Mutating a minibinder against ribosomal protein L7Ae

The target is ribosomal protein L7Ae from Bacillales, a member of a family of RNA-binding proteins.

Target sequence: MSNEKARSLNQDSYVIGLKQTTKALMKHNVQMVIIAQDVNIHILSKVLSLAFETGVPIDFRPTRQELGSHYGIEVNATVVALLK

The site consists of a helix running from Ile41 to Glu53, a neighbouring strand carrying Ile58 and Phe60, and adjoining loops that include Gln37.

The binder is an 83-residue helical miniprotein, and every mutation is made in it.

Starting sequence: QENEFSALAVKKLIKIFRLAQRLRRDKDDGDNEEVRRFLKKLAKDLLKEFERADEDDDEGGDEKKAIKKIIKIIIRAIEKMAQ

A model of the two together, with the target as the first chain:
């Protein structure tokens, strides 16, 4: 939902969610991945594997709520990819 | 139920992963080799602890598999930094 919203702002270019983050990583369009520590362990495993394979650094936030708030997102966020 | 153990393991793994990322970025630091060896030993010891846990009764197996995968990713990351 709302992938176009991130691009239209241009100063906060990012995508939200595992599917969108995966797509962006495969396009080599990601500067950094940020993931909440309280996500499902299988999501954590997938994101760590994918970011490491593509050479993209990962940062961590304590919770989905904090991750959402920190980047001005009104919903809880599991993972955010900051675009190049 | 092993939620407490799993949560602690995840926190430790995240710390190890952060240190491994830092070492990967800063490859030209000679002092990093001792830290790299230490992190590799910690990750291998943690994998051993998870393999020794007698929860092979198929309960919570998916969660343990995911944690083992994360540990193996970290070990591989540390090994590639030695290149």
């Amino acid at each position: 939902m709302s992938n176009e919203k991130a691009r239209s702002l241009n100063q906060d270019s990012y995508v939200i969610g595992l599917k969108q983050t995966t797509k962006a990583l495969m396009k080599h369009n990601v500067q950094m991945v940020i993931i909440a520590q309280d996500v499902n362990i299988h999501i954590l495993s997938k994101v760590l594997s994918l970011a490491f394979e593509t050479g993209v650094p990962i940062d961590f936030r304590p919770t989905r709520q904090e991750l959402g708030s920190h980047y001005g997102i009104e919903v809880n966020a599991t993972v955010v990819a900051l675009l190049k | 139920q092993e939620n407490e153990f799993s949560a602690l393991a995840v926190k430790k793994l995240i710390k190890i992963f952060r240190l491994a990322q830092r070492l990967r970025r800063d490859k030209d630091d000679g002092d990093n080799e001792e830290v790299r060896r230490f992190l590799k030993k910690l990750a291998k010891d943690l994998l051993k602890e998870f393999e020794r846990a007698d929860e092979d009764d198929d309960e919570g197996g998916d969660e343990k598999k995911a944690i083992k995968k994360i540990i193996k990713i970290i070990i591989r990351a540390i090994e590639k930094m030695a290149q």

All structures and binding changes here are computational predictions, not observations. The starting design has no reliable placement on the target, and each mutant is built on the running best and compared with it.

The first mutant combines Arg18Lys in helix 1 with Ile73Thr in helix 3, neither position having defined contacts yet. It scores above the start and becomes the running best. The binder now docks, with Lys18 against target Phe60 and Thr73 grazing target Phe52 and Glu53. Either mutation could be responsible.

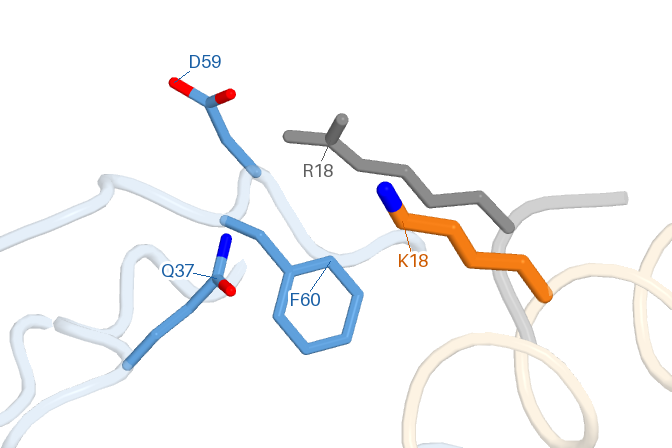
Arg18Lys beside target Gln37, Asp59 and Phe60, with the old side chain gray, the new one orange and the target's residues blue. Each close-up shows one of several predicted models, with close polar atoms joined by dashes; the text goes by what most predictions agree on, which may be fewer bonds.

Next come Phe17Thr and Ala77Glu. Phe17, in helix 1, lies against target Leu48, Phe52, Ile58 and Phe60, while Ala77, in helix 3, meets Phe52. The pair is predicted to impair binding and is dropped. The model no longer places the binder reliably, plausibly because threonine is too small to cover that hydrophobic patch.

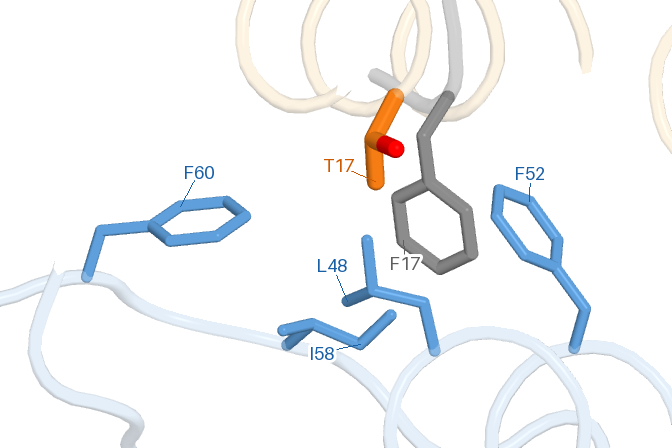
Phe17Thr with target Leu48, Phe52, Ile58 and Phe60.

Val10Thr and Ile70Ala alter a helix 1 contact with target Ile41 and a helix 3 contact with target Leu48 and Ser49. This mutant is predicted to be advantageous, and both mutations are kept. Thr10 stays on Ile41, and Ala70 sits on target Ser45. Binder Leu13 gains target Ile41 and Ser45, and binder Gln21 reaches target Ile58, while Phe17 leaves Ile58 and Phe60. The smaller alanine may let the helices reseat, although its effect is not isolated.

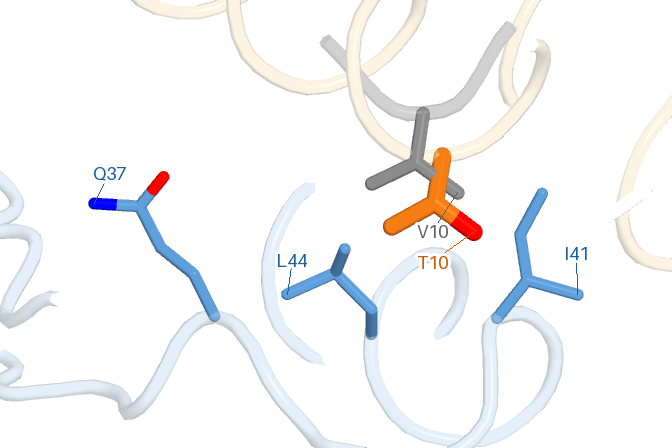
Val10Thr with target Gln37, Ile41 and Leu44.

Ile67Leu changes a helix 3 residue that rests on target Ile41. It scores below the running best. Leu67 loses Ile41 and only brushes target Ser45, though binder Thr10 picks up target Leu44. The two side chains are isomers, so shape probably matters here.

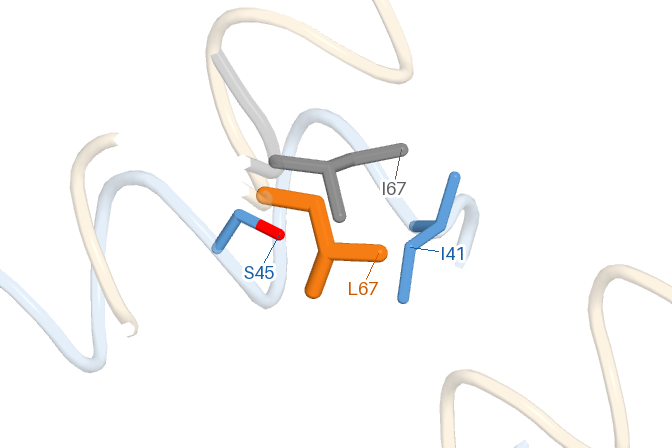
Ile67Leu with target Ile41 and Ser45.

Phe17Ile is paired with Arg24Ile. Phe17 now covers target Leu48, Ser49 and Phe52. Arg24, further along helix 1, hydrogen-bonds to the backbone of target Phe52 and leans on Phe52 and Gly55. The combination is predicted to be damaging. Ile17 touches target Leu48 and Phe60, Ile24 has no lasting contact, and other contacts shift along both helices. Losing the aromatic ring and the hydrogen bond leaves target Phe52 without two partners, a likely cost.

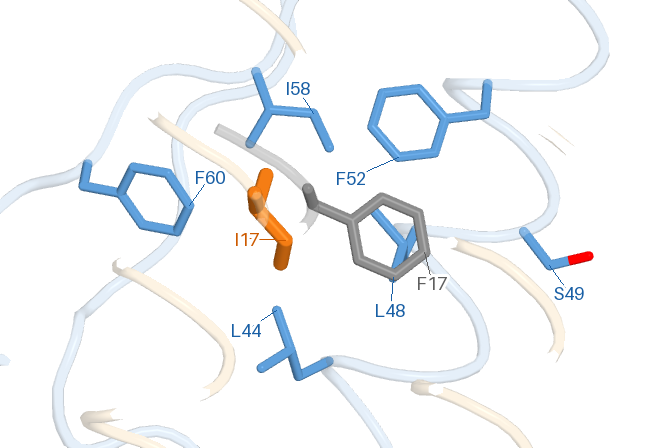
Phe17Ile with target Leu48, Ser49, Phe52, Ile58 and Phe60.

Lys11Gln replaces a helix 1 residue that has no persistent target contact. It is predicted to be tolerated, scoring about level, and the running best stands. Gln11 also stays clear of the target, which may be why the lost charge matters little.

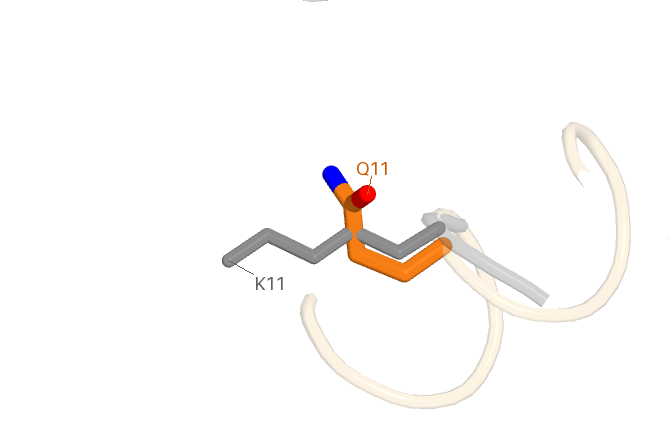
Lys11Gln, with no target residue near enough to draw.

Phe17Tyr and Ala70Glu change the ring over target Leu48, Ser49 and Phe52 and the methyl group on target Ser45. Together they score below the running best. Tyr17 spans target Leu48, Phe52, Ile58 and Phe60, and Glu70 meets target Ser45 and Lys46. However, binder Gln21 loses its packing and backbone hydrogen bond with target Ile58, and binder Glu63 leaves target His42. The larger side chains may displace their neighbours.

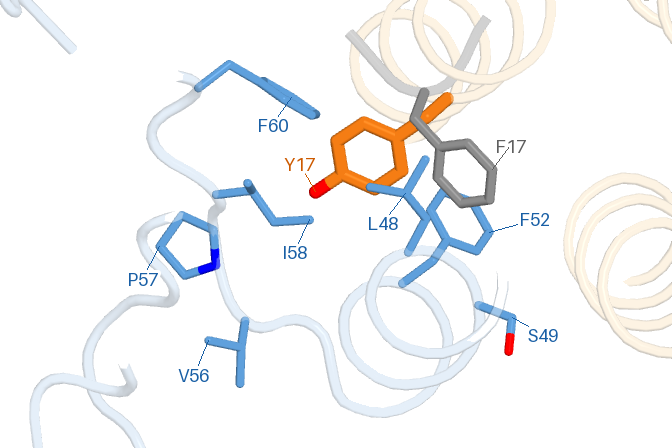
Phe17Tyr with target Leu48, Ser49, Phe52, Ile58 and Phe60.

Another mutant joins Phe17Tyr to Ile14Leu. Ile14 sits a turn before Phe17's patch, against target Gln37, Leu44 and Phe60. Binding is predicted to be severely impaired, and no dependable docking remains. Since tyrosine still allowed docking in the previous mutant, the altered branching at position 14 is a suspect, though the backgrounds differ at position 70 too.

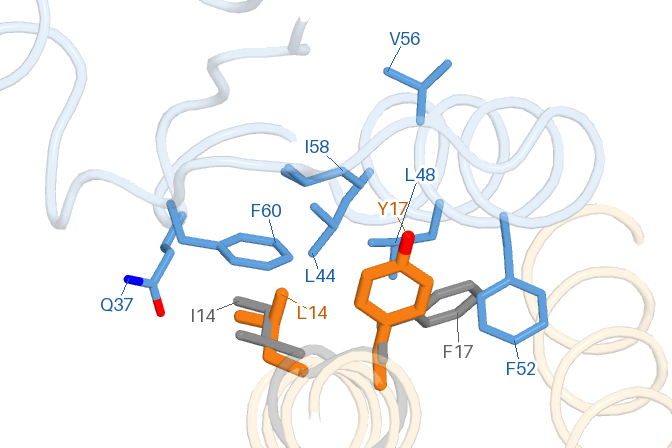
Ile14Leu and Phe17Tyr with target Gln37, Leu44, Leu48, Phe52 and Phe60.

Thr73Tyr enlarges a residue lying against target Glu53. The mutation is predicted to be damaging. Tyr73 packs on target Ser49 and hydrogen-bonds to Glu53, but helix 1 contacts rearrange: Leu13 loses target Ile41 and Ser45, Gln21 loses its packing on target Ile58, and Phe17 regains Ile58 and Phe60. The bulky ring seems to shift the binder at a cost its local contacts do not repay.

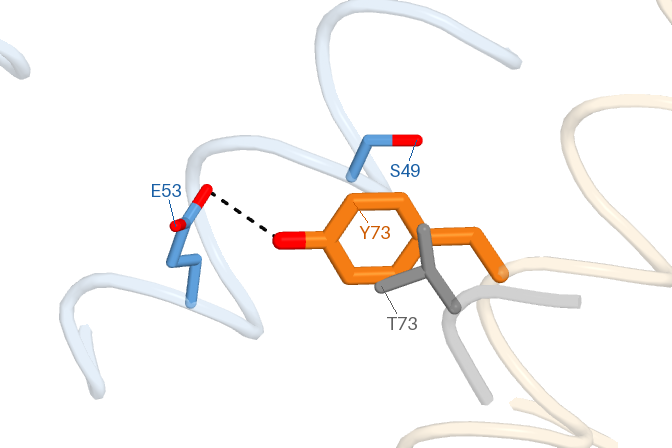
Thr73Tyr with target Ser49 and Glu53.

Ser6Asp accompanies Ile67Leu. Ser6, early in helix 1, just grazes target Ile41, on which Ile67 rests. This mutant scores below the running best. Asp6 makes no stable contact, and Leu67 again trades Ile41 for target Ser45. The leucine, already unfavourable alone, could account for the result.

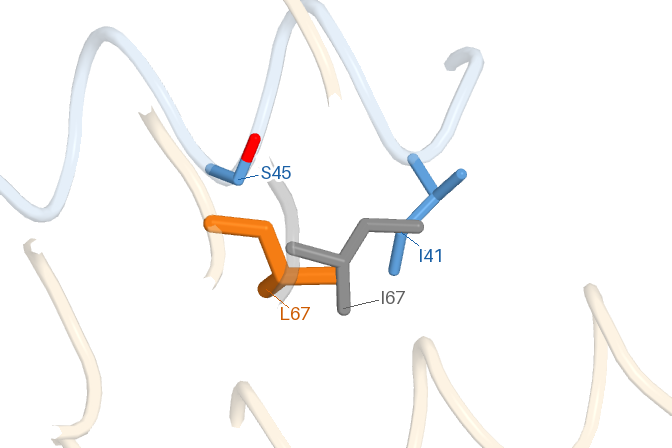
Ile67Leu with target Ile41 and Ser45.

Ala66Leu and Ile67Met change adjacent helix 3 residues, the first lightly touching target His42 and Ser45, the second on target Ile41. They are predicted to impair binding. Leu66 packs against His42 and Met67 retains Ile41, but binder Leu13 comes away from Ile41 and Ser45. Extra bulk may hold the binder off the target helix, and merely reaching Ile41 appears insufficient.

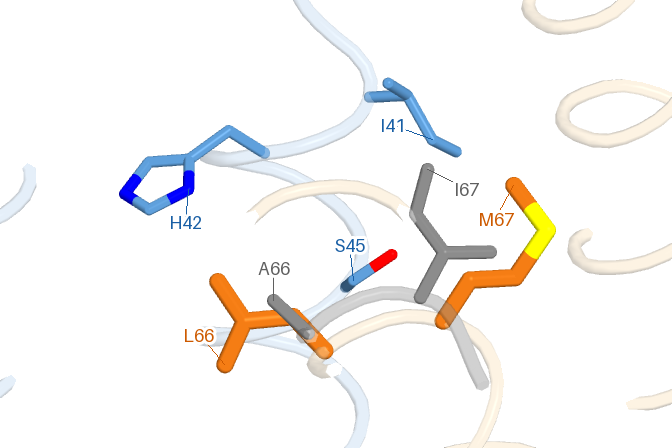
Ala66Leu and Ile67Met with target Ile41, His42 and Ser45.

Leu13Trp and Ala20Gln are both in helix 1, where Leu13 contacts target Ile41 and Ser45 and Ala20 contacts target Phe52. The mutant scores far below the running best. Its position on the target becomes uncertain, perhaps because both replacements need more room than the interface offers.

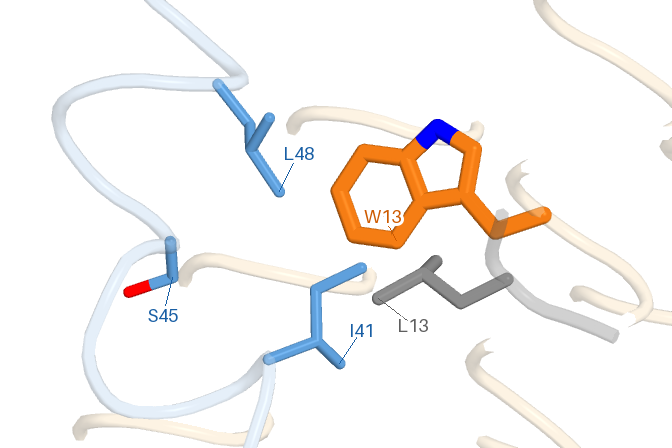
Leu13Trp with target Ile41, Ser45 and Leu48.

Leu13Met and Arg24Gln alter the same contact with target Ile41 and Ser45, along with the arginine bonded to the backbone of target Phe52. The pair is predicted to be highly damaging, leaving no well-defined complex. Glutamine may be too short to make that bond, and flexible methionine may fit less well than leucine.

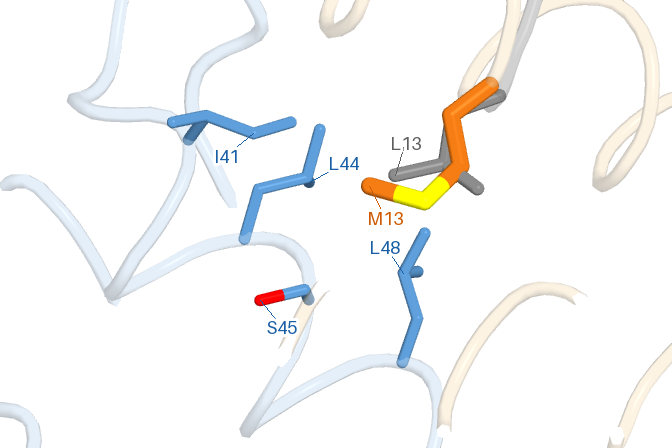
Leu13Met with target Ile41, Leu44, Ser45 and Leu48.

Phe17His and Ala70Ile swap the ring on target Leu48, Ser49 and Phe52 and restore the original residue opposite target Ser45. This mutant scores well below the running best, with a large drop and no reliable docking. Polar histidine probably suits the hydrophobic patch poorly, and isoleucine may add crowding.

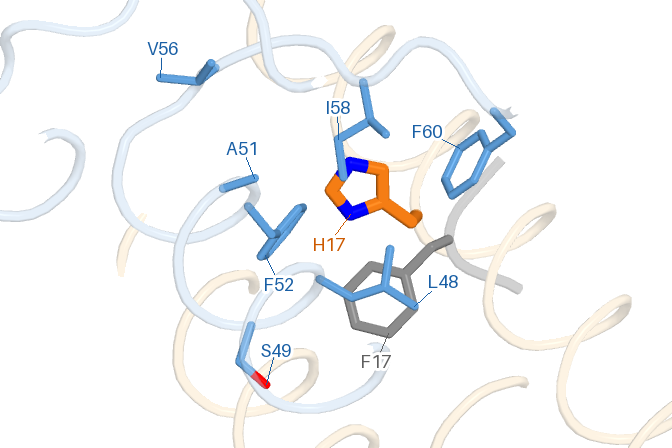
Phe17His with target Leu48, Ser49, Phe52, Ile58 and Phe60.

Lys44Gln is tried with Ala77Glu. Binder Lys44, in helix 2, has no regular target contact, and Ala77 touches target Phe52. The mutant is predicted to improve binding and becomes the running best. Gln44 remains off the interface, and Glu77 keeps the Phe52 contact, presumably through its methylene groups. The contacts do not explain the gain, but it points to Phe17Thr as the likelier problem in the earlier pairing with Ala77Glu.

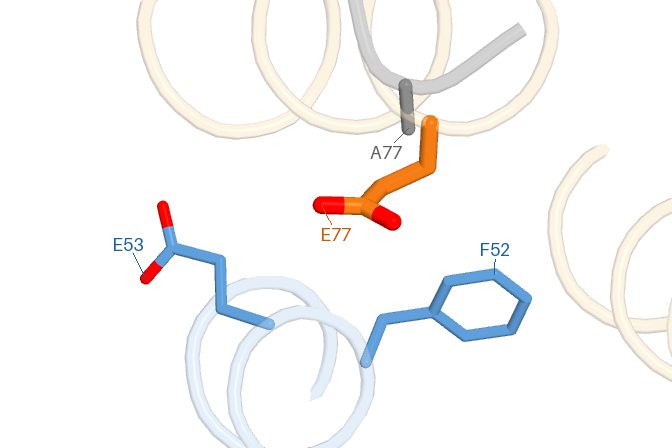
Ala77Glu with target Phe52 and Glu53.

Phe50Ala removes a helix 2 ring that makes no sustained contact with the target. It scores above the running best and is kept. Ala50 makes no such contact either, while binder Leu13 loses target Ile41 and Ser45 and binder Thr73 loses a hydrogen bond to target Glu53. These losses offer no explanation, and the effect may lie in the binder's own packing.

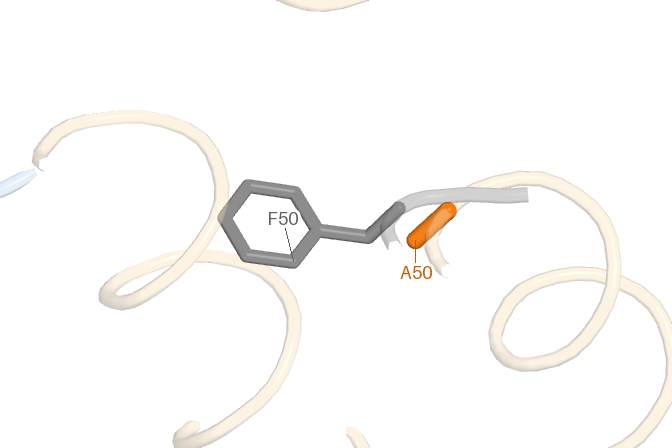
Phe50Ala, with no target residue within drawing range.

Ile71Ser changes a helix 3 residue with no consistent target contact. It is predicted to be advantageous and is carried forward. Ser71 does not engage the target either, so any benefit is presumably indirect.

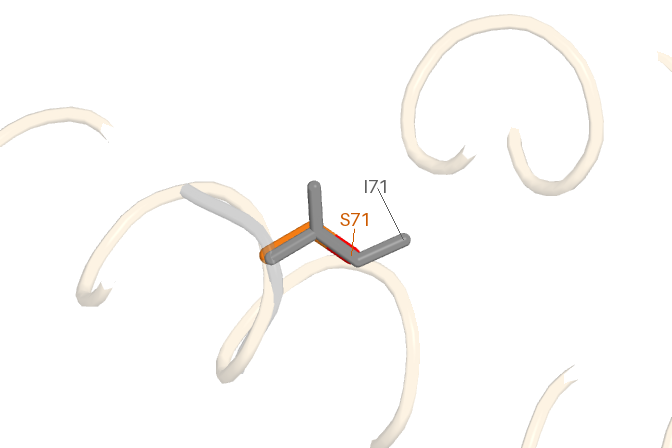
Ile71Ser, with no target residue close enough to show.

This last mutant is the overall best, scoring far above the start with a confidently predicted interface. It carries Val10Thr, Arg18Lys, Lys44Gln, Phe50Ala, Ile70Ala, Ile71Ser, Ile73Thr and Ala77Glu.

Final sequence: QENEFSALATKKLIKIFKLAQRLRRDKDDGDNEEVRRFLKKLAQDLLKEAERADEDDDEGGDEKKAIKKASKTIIREIEKMAQ

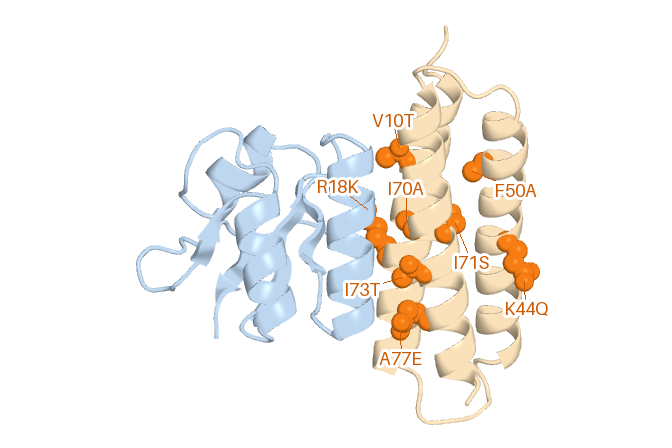
The final complex, with the target pale blue, the binder pale orange and side chains that differ from the start as orange spheres.

For this target, the predictions favor a hydrophobic centre supplied by helices 1 and 3. Binder Phe17 covers target Leu48, Ser49 and Phe52, and binder Ala20, Ile74 and Glu77 also pack around Phe52. Binder Ile14 meets target Gln37, Leu44 and Phe60, while binder Thr10, Glu63 and Ile67 meet target Ile41. Small residues at binder positions 66, 70 and 73 suit the close approach to the target helix.

Long polar side chains are favored at the rim. Binder Lys18 hydrogen-bonds to target Gln37, Gln21 to the backbone of target Ile58, and Arg24 to the backbone of target Phe52. Binder Arg76 forms a salt bridge with target Glu53, although Glu77 puts a like charge nearby.

The predictions argue most directly against leucine at binder position 67 and tyrosine at 73. They also discourage replacing Leu13, Ile14, Phe17 or Arg24, or enlarging Ala20, Ala66 or Ala70, though that evidence comes only from paired mutations. Positions off the interface deserve attention too, since smaller side chains at 50 and 71 each improve predicted binding.